# Tuning a nanobody against ferredoxin

The target is a ferredoxin from Eubacteriales.

Target sequence: MKMNRNEMEALYAFGCPNLKATVERLRMVAALAPDPVAKKLFYMFSVKLSAEGVERWYRCFYCKLRVLKNYKC

Starting nanobody, numbered sequentially along the chain: QVQLQESGGGLVQAGGSLRLSCAASGSISSIAYMGWYRQAPGKQRELVAVILGGSLIYADSVKGRFTISRDNAKNTVYLQMDSLRPEDTAVYYCNAARRDLVPKWYWGQGTQVTVSS

Predicted complex (target, then binder):
Amino acid sequence: MKMNRNEMEALYAFGCPNLKATVERLRMVAALAPDPVAKKLFYMFSVKLSAEGVERWYRCFYCKLRVLKNYKC
Amino acid sequence: QVQLQESGGGLVQAGGSLRLSCAASGSISSIAYMGWYRQAPGKQRELVAVILGGSLIYADSVKGRFTISRDNAKNTVYLQMDSLRPEDTAVYYCNAARRDLVPKWYWGQGTQVTVSS
Repeated sequence: MKMNRNEMEALYAFGCPNLKATVERLRMVAALAPDPVAKKLFYMFSVKLSAEGVERWYRCFYCKLRVLKNYKC
Repeated sequence: QVQLQESGGGLVQAGGSLRLSCAASGSISSIAYMGWYRQAPGKQRELVAVILGGSLIYADSVKGRFTISRDNAKNTVYLQMDSLRPEDTAVYYCNAARRDLVPKWYWGQGTQVTVSS
């Protein structure tokens, strides 16, 4: 799966180590977002993260993302 | 929790410039999304520009004319508006979301921008 810059920033901004929780957070952010562009960004990213097989690598990827931005796993 | 205060609005002639400011206070250490929206009379509120972490997002109608920037030391976001047109006339609202409390969006009270022909 490929992520663009906006998706990486959204993951850093609202994500957590738990994949299900991250998907739920992104969908809540999308539901409450004030405009269609933000809604689409957050909702569609949550759909990408719901794809089969993502759970196998998500936590490790998220921890690496946090290390690059000074987050500890 | 988070308070947002806009300033810098006013009346300007077409072709002119304005700089809007939005200062954030309160529980601000977790703000991850800040930006500007506008609402013209009789229209729906629309996105103007947003900072999401290191990414900048602009509405097509303002690209090349408006610049969003941030001063992290002051927790202030700016909107530099150049080459203003009468259709930019609107109330401009500052907006923010916190990274650690996903469902909560914060709004300022708005500042009027009027562009005369």

The structures and binding effects described here are a computational model's plausible guesses, and none has been measured.

## 1. G53→L and P103→L

What do leucines at nanobody positions 53 in CDR2 and 103 in CDR3 do? The variant is predicted to bind worse, so the starting design remains the current lead. G53 grazes the target's E9, and P103 rests on its M28. The variant cannot be placed reliably, leaving the cause open.

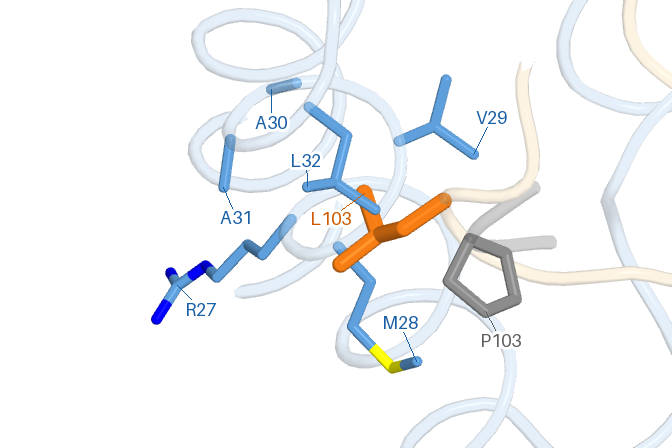
P103→L overlaid on the earlier pose near target M28 and V29, with the old side chain gray, the new one orange and target residues blue. The close-ups each come from a single predicted structure, whose polar contacts are dashed; the discussion ignores those that don't recur across predictions.

## 2. A97→R and R99→I

What if CDR3 gains an arginine at 97 and trades the one at 99 for isoleucine? Predicted binding is reduced. In the current lead, A97 lies against target F14 and R99 against target A13. No dependable pose emerges, though a charged side chain may be poorly suited to the nonpolar surface around F14.

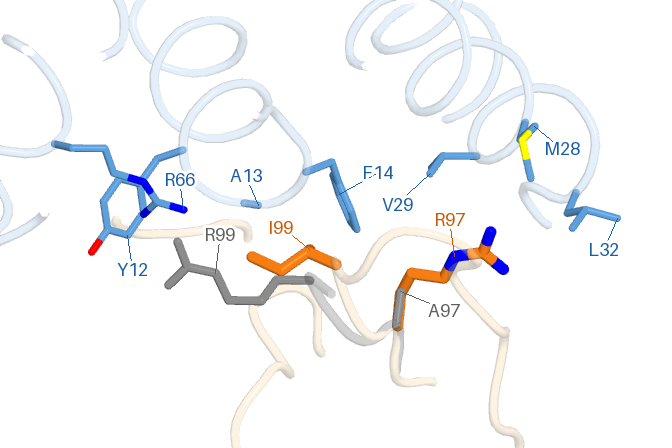
A97→R and R99→I overlaid on the earlier pose near target A13, F14 and R66.

## 3. I57→Y and V102→Y

How do tyrosines fare at 57 in CDR2 and 102 in CDR3? This design is expected to be a weaker binder. I57 sits against the target's N6, while V102 only brushes its M28. The placement of the larger rings is uncertain, so contacts cannot explain the loss.

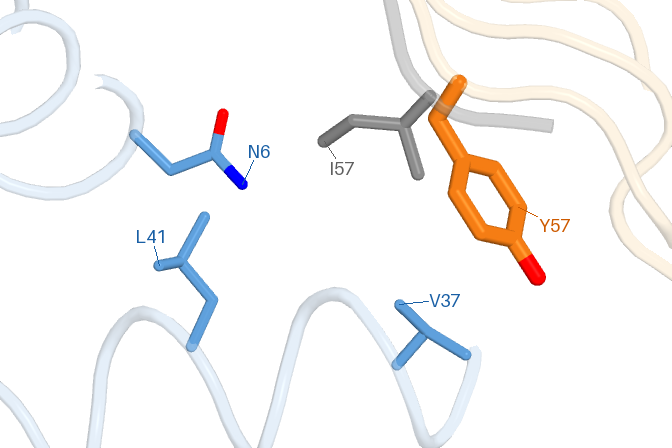
I57→Y with target N6, V37 and L41.

## 4. Y33→W

What happens when CDR1's tyrosine becomes tryptophan? The mutation is predicted to stabilize the complex, and it joins the current lead. Y33 meets target F42, whereas W33 reaches both F42 and A38. The larger ring system probably covers more of this hydrophobic helix face.

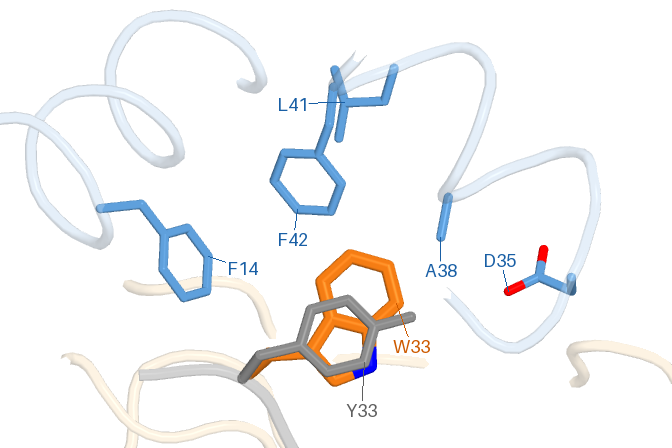
Y33→W with target A38, L41 and F42.

## 5. S55→G and W105→R

What follows from glycine at 55 in CDR2 and arginine at 105 in CDR3? Predicted binding is greatly reduced. S55 touches target R5 and hydrogen-bonds to N6, while W105 spreads over target L32, A33, P34 and F42. The variant has no trustworthy pose, but losing either the hydroxyl or the broad aromatic surface could be costly.

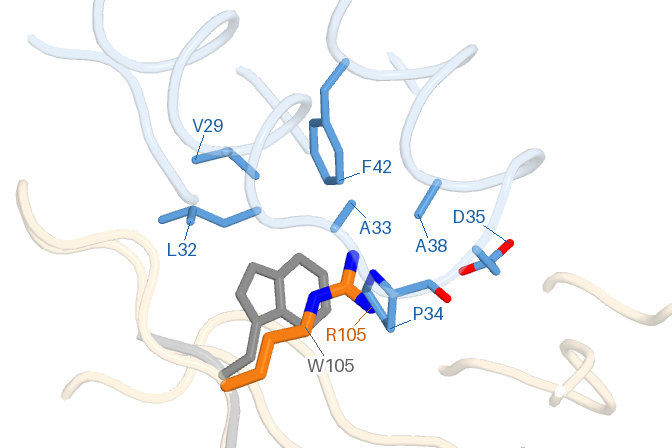
W105→R overlaid on the earlier pose near target L32, A33, P34 and F42.

## 6. S55→Y

And if position 55 alone changes, this time to tyrosine? The nanobody is predicted to bind far worse, with no reliable placement. Tyrosine keeps a hydroxyl but carries it much farther from the backbone, so it probably cannot reproduce serine's close fit against target R5 and N6.

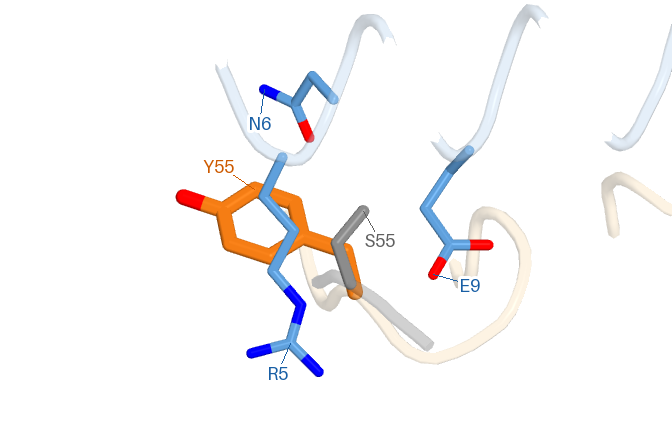
S55→Y with target R5, N6 and E9.

## 7. W33→M and R99→E

How does methionine in CDR1 combine with a charge reversal in CDR3? The pair is predicted to destabilize the complex severely. W33 covers target A38 and F42. R99 lies near the target's like-charged R66, but also touches its A13 and Y71 and hydrogen-bonds to the backbone of Y12 and A13. Giving up these interactions may outweigh any relief of repulsion, although the new pose is too uncertain to tell.

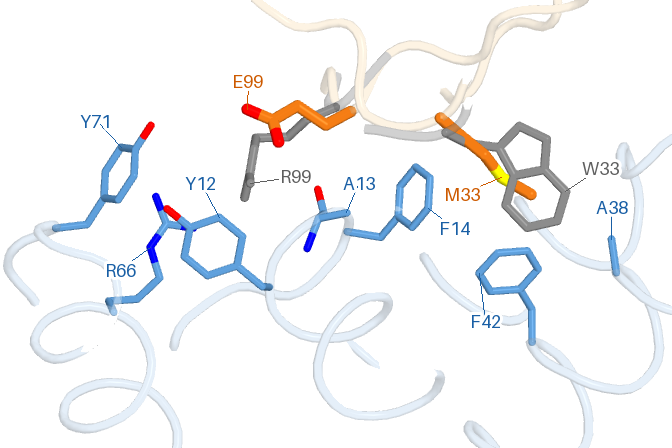
W33→M and R99→E with target Y12, A13, A38, F42 and R66.

## 8. V102→A

What does trimming this CDR3 valine to alanine do? Predicted binding is essentially unchanged, and the current lead keeps valine. Both side chains merely skim target M28, suggesting that neither contributes much to the interface.

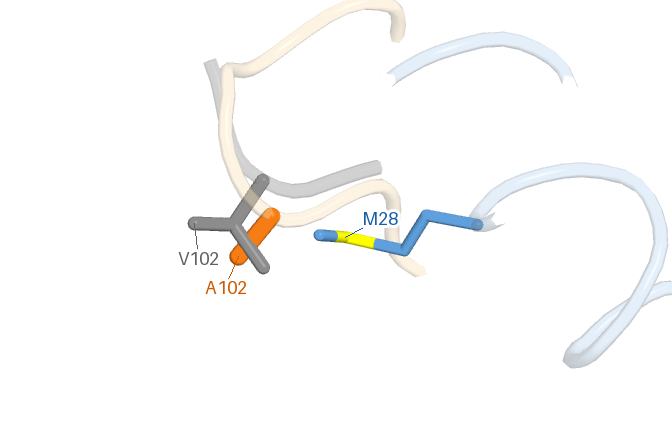
V102→A with target M28.

## 9. I57→D and P103→F

What about aspartate at 57 in CDR2 with phenylalanine at 103 in CDR3? The result is expected to be a much weaker binder. I57 leans on target N6, and P103 on target M28 and V29. With no credible new pose, the added charge, the added bulk and the loss of proline's rigidity all remain possible causes.

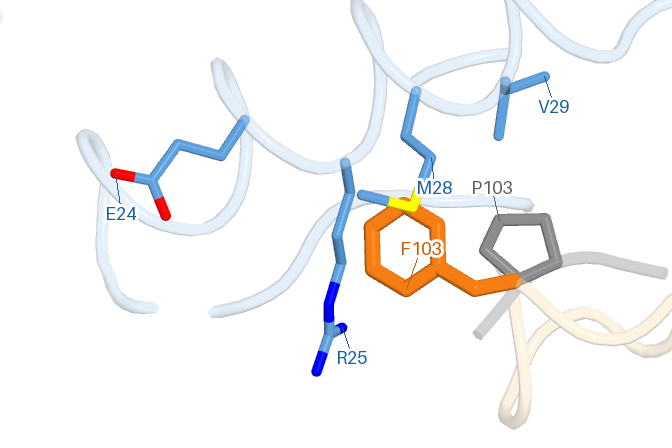
P103→F with target R25, M28 and V29.

## 10. A32→G and V102→A

What if side chains shrink in both CDR1 and CDR3? Predicted binding stays about level, and neither mutation is kept. A32 rests on target A13, while glycine only grazes A13 and F14, and A102 makes no lasting contact. Elsewhere, nanobody R99 loses a hydrogen bond to the backbone of target Y12 as W105 gains one to that of target V29, so small shifts may cancel.

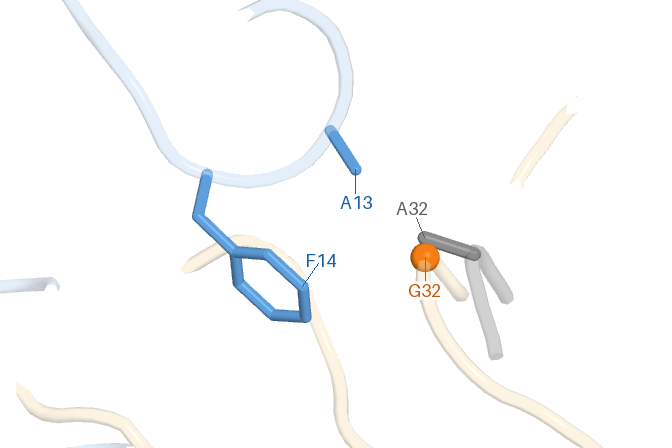
A32→G with target A13 and F14.

## 11. G53→D and N95→Y

How does the nanobody respond to aspartate at 53 in CDR2 and tyrosine at 95 in CDR3? It is predicted to bind much worse. G53 and N95 make only glancing contact with target E9 and P34, respectively. Aspartate might repel E9, or tyrosine might crowd the interface, but the variant lacks a clear pose to judge from.

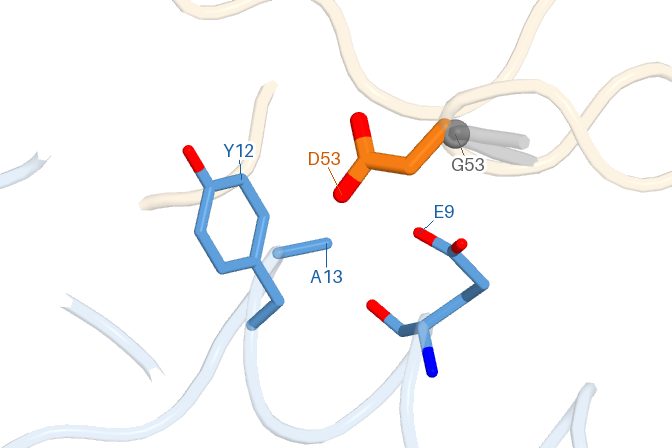
G53→D overlaid on the earlier pose near target E9, Y12 and A13.

## 12. G53→R and A97→L

What does arginine at 53 do alongside leucine at 97 in CDR3? Predicted binding is improved, and both mutations enter the current lead. Where glycine hardly reaches the target, R53 forms a salt bridge with its E9 and lies along Y12 and A13. L97 turns alanine's faint contact with target F14 into packing against F14, V29 and F42.

Charge pairing and hydrophobic filling could each help, and this trial cannot separate them. The gain comes despite lost hydrogen bonds from nanobody G54 to target E9 and from nanobody R99 to target Y12.

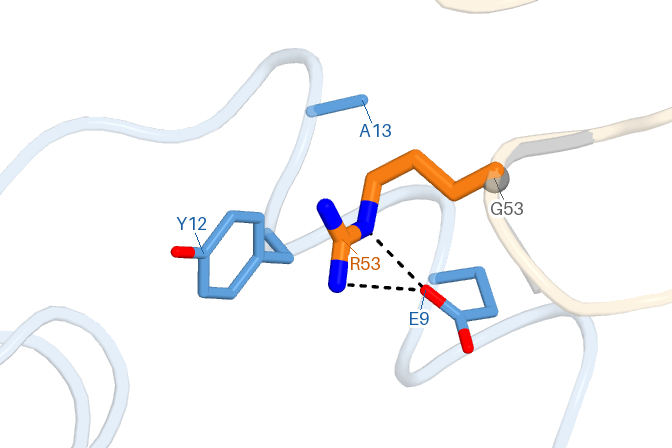
G53→R with target E9, Y12 and A13.

## 13. L101→Q and P103→M

What happens with glutamine at 101 and methionine at 103 in CDR3? They are predicted to destabilize the complex greatly. L101 scarcely meets target R25, whereas P103 nestles against target R25, M28 and V29. The variant's pose is unresolved. Every proline replacement so far accompanies a loss, hinting that its compact ring matters, but each comes with another mutation.

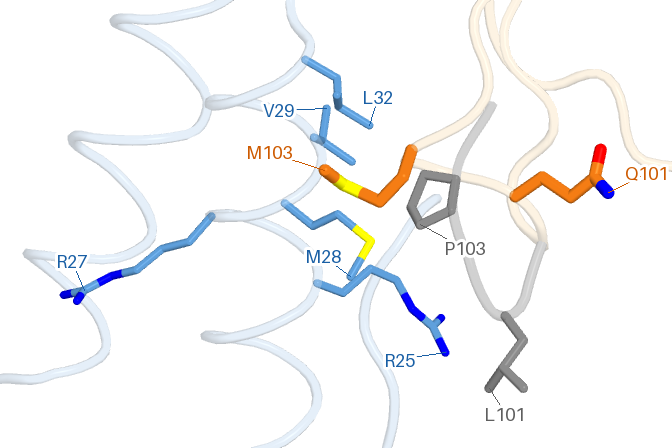
L101→Q and P103→M overlaid on the earlier pose near target R25, M28 and V29.

## 14. R53→F

How does phenylalanine compare with arginine at 53? The variant is expected to be a far weaker binder. The ring still touches target E9 and A13, but the salt bridge and the Y12 contact disappear. Neighboring nanobody L52 also loses contact with target E9 and A10. A rigid, bulky ring beside the glutamate may unsettle the fit of CDR2.

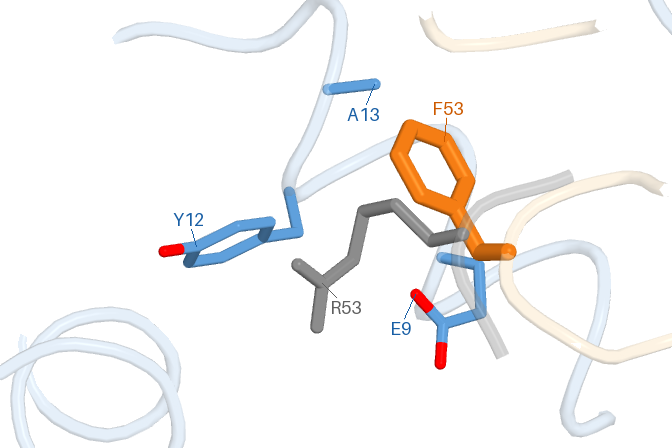
R53→F with target E9, Y12 and A13.

## 15. R53→V and R98→L

What about valine there, together with leucine at 98 in CDR3? Predicted binding is about the same, so the current lead stands. V53 touches target E9 and Y12, and the nanobody's G54 backbone regains its hydrogen bond to E9. Either residue at 98 just brushes target F14. The salt bridge thus seems dispensable here, perhaps because the backbone bond or R98→L compensates.

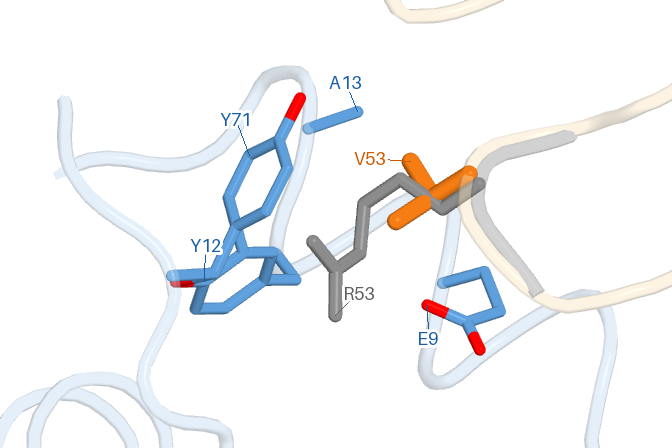
R53→V with target E9, Y12, A13 and Y71.

## 16. L52→F and G54→V

What comes of enlarging two CDR2 residues? The design is predicted to bind worse. L52 contacts target N6, E9 and A10, while phenylalanine gives up N6 and adds A13, F14, L41 and F42. V54 stays at the margin, and nanobody A32 loses its contact with target F14. The wider footprint does not explain the decline; replacing the flexible glycine might strain the loop.

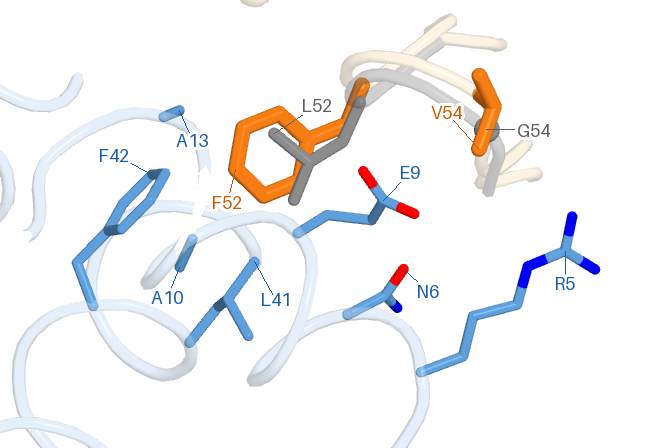
L52→F and G54→V with target E9, A10, A13, L41 and F42.

## 17. A32→V and R98→T

How do valine at 32 in CDR1 and threonine at 98 in CDR3 fare? This is expected to be a stronger binder, and it becomes the current lead. Like alanine, V32 rests on target A13 and F14, and T98 grazes F14 as arginine does. Nanobody P103 exchanges target M28 for F14. Valine may fill its space more snugly, but the contacts do not reveal which mutation helps.

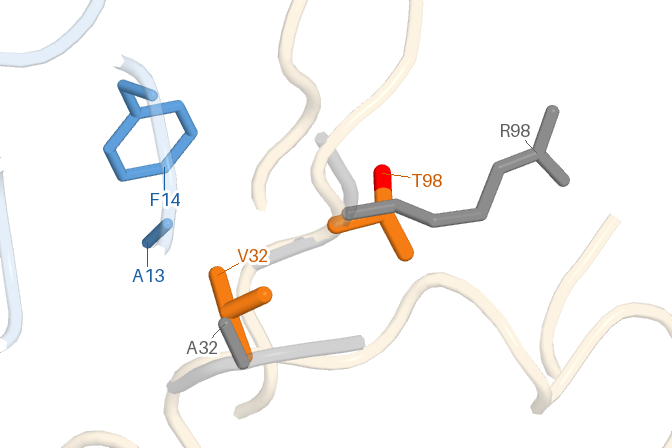
A32→V and R98→T with target A13 and F14.

## 18. V102→I

What does one extra carbon at 102 in CDR3 do? Predicted binding is effectively unchanged, and valine stays. Isoleucine only skims target M28, as valine and alanine do.

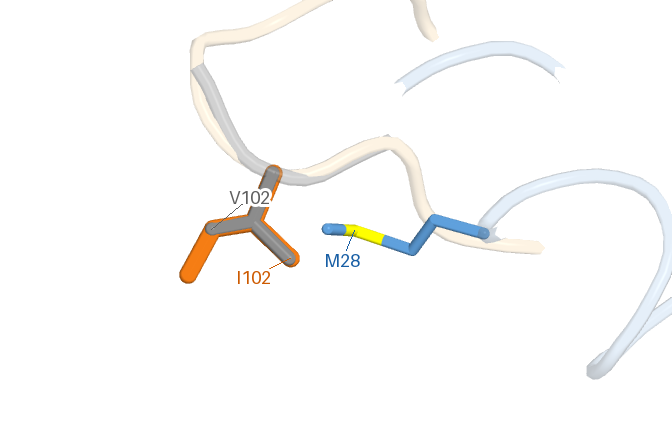
V102→I with target M28.

## What the predictions favor

The best design is that of trial 17, which carries A32→V, Y33→W, G53→R, A97→L and R98→T and is predicted to bind far better than the starting nanobody.

Final sequence: QVQLQESGGGLVQAGGSLRLSCAASGSISSIVWMGWYRQAPGKQRELVAVILRGSLIYADSVKGRFTISRDNAKNTVYLQMDSLRPEDTAVYYCNALTRDLVPKWYWGQGTQVTVSS

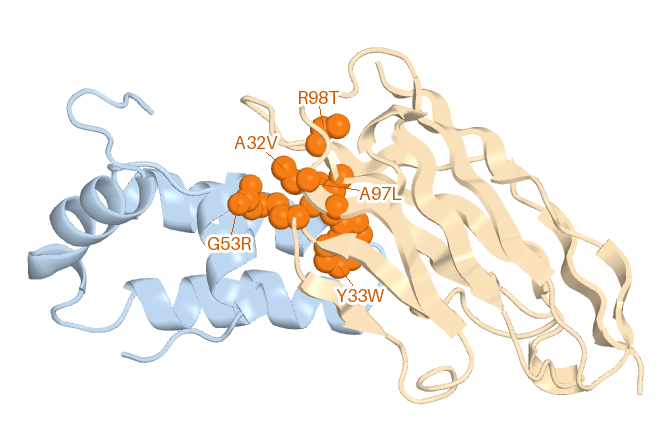
The final complex, with the target pale blue, the nanobody pale orange and side chains that differ from the start as orange spheres.

The confidently modelled interface favors hydrophobic cover for the target's F14, V29, A38 and F42. Tryptophan at nanobody position 33 is the only gain shown by a lone mutation, while the branched, nonpolar V32 and L97 each arrive in a favorable pair. Compact P103 and aromatic W105 extend this cover. In the framework, Y37, L47 and W107 meet the target's P34–D35 loop, though no trial varies them.

Along the target's more polar R5, N6 and E9, the predictions favor a small hydrogen-bonding serine at nanobody position 55, flanked by aliphatic L52 and I57. Arginine suits position 53, and valine is comparable when paired with R98→L. Position 102 accepts alanine, valine or isoleucine alike.

The clearest things to avoid are phenylalanine at 53 and tyrosine at 55. Paired mutations also argue, less directly, against replacing G54, R99, P103 or W105, and against aspartate at 53 or 57 or arginine at 97.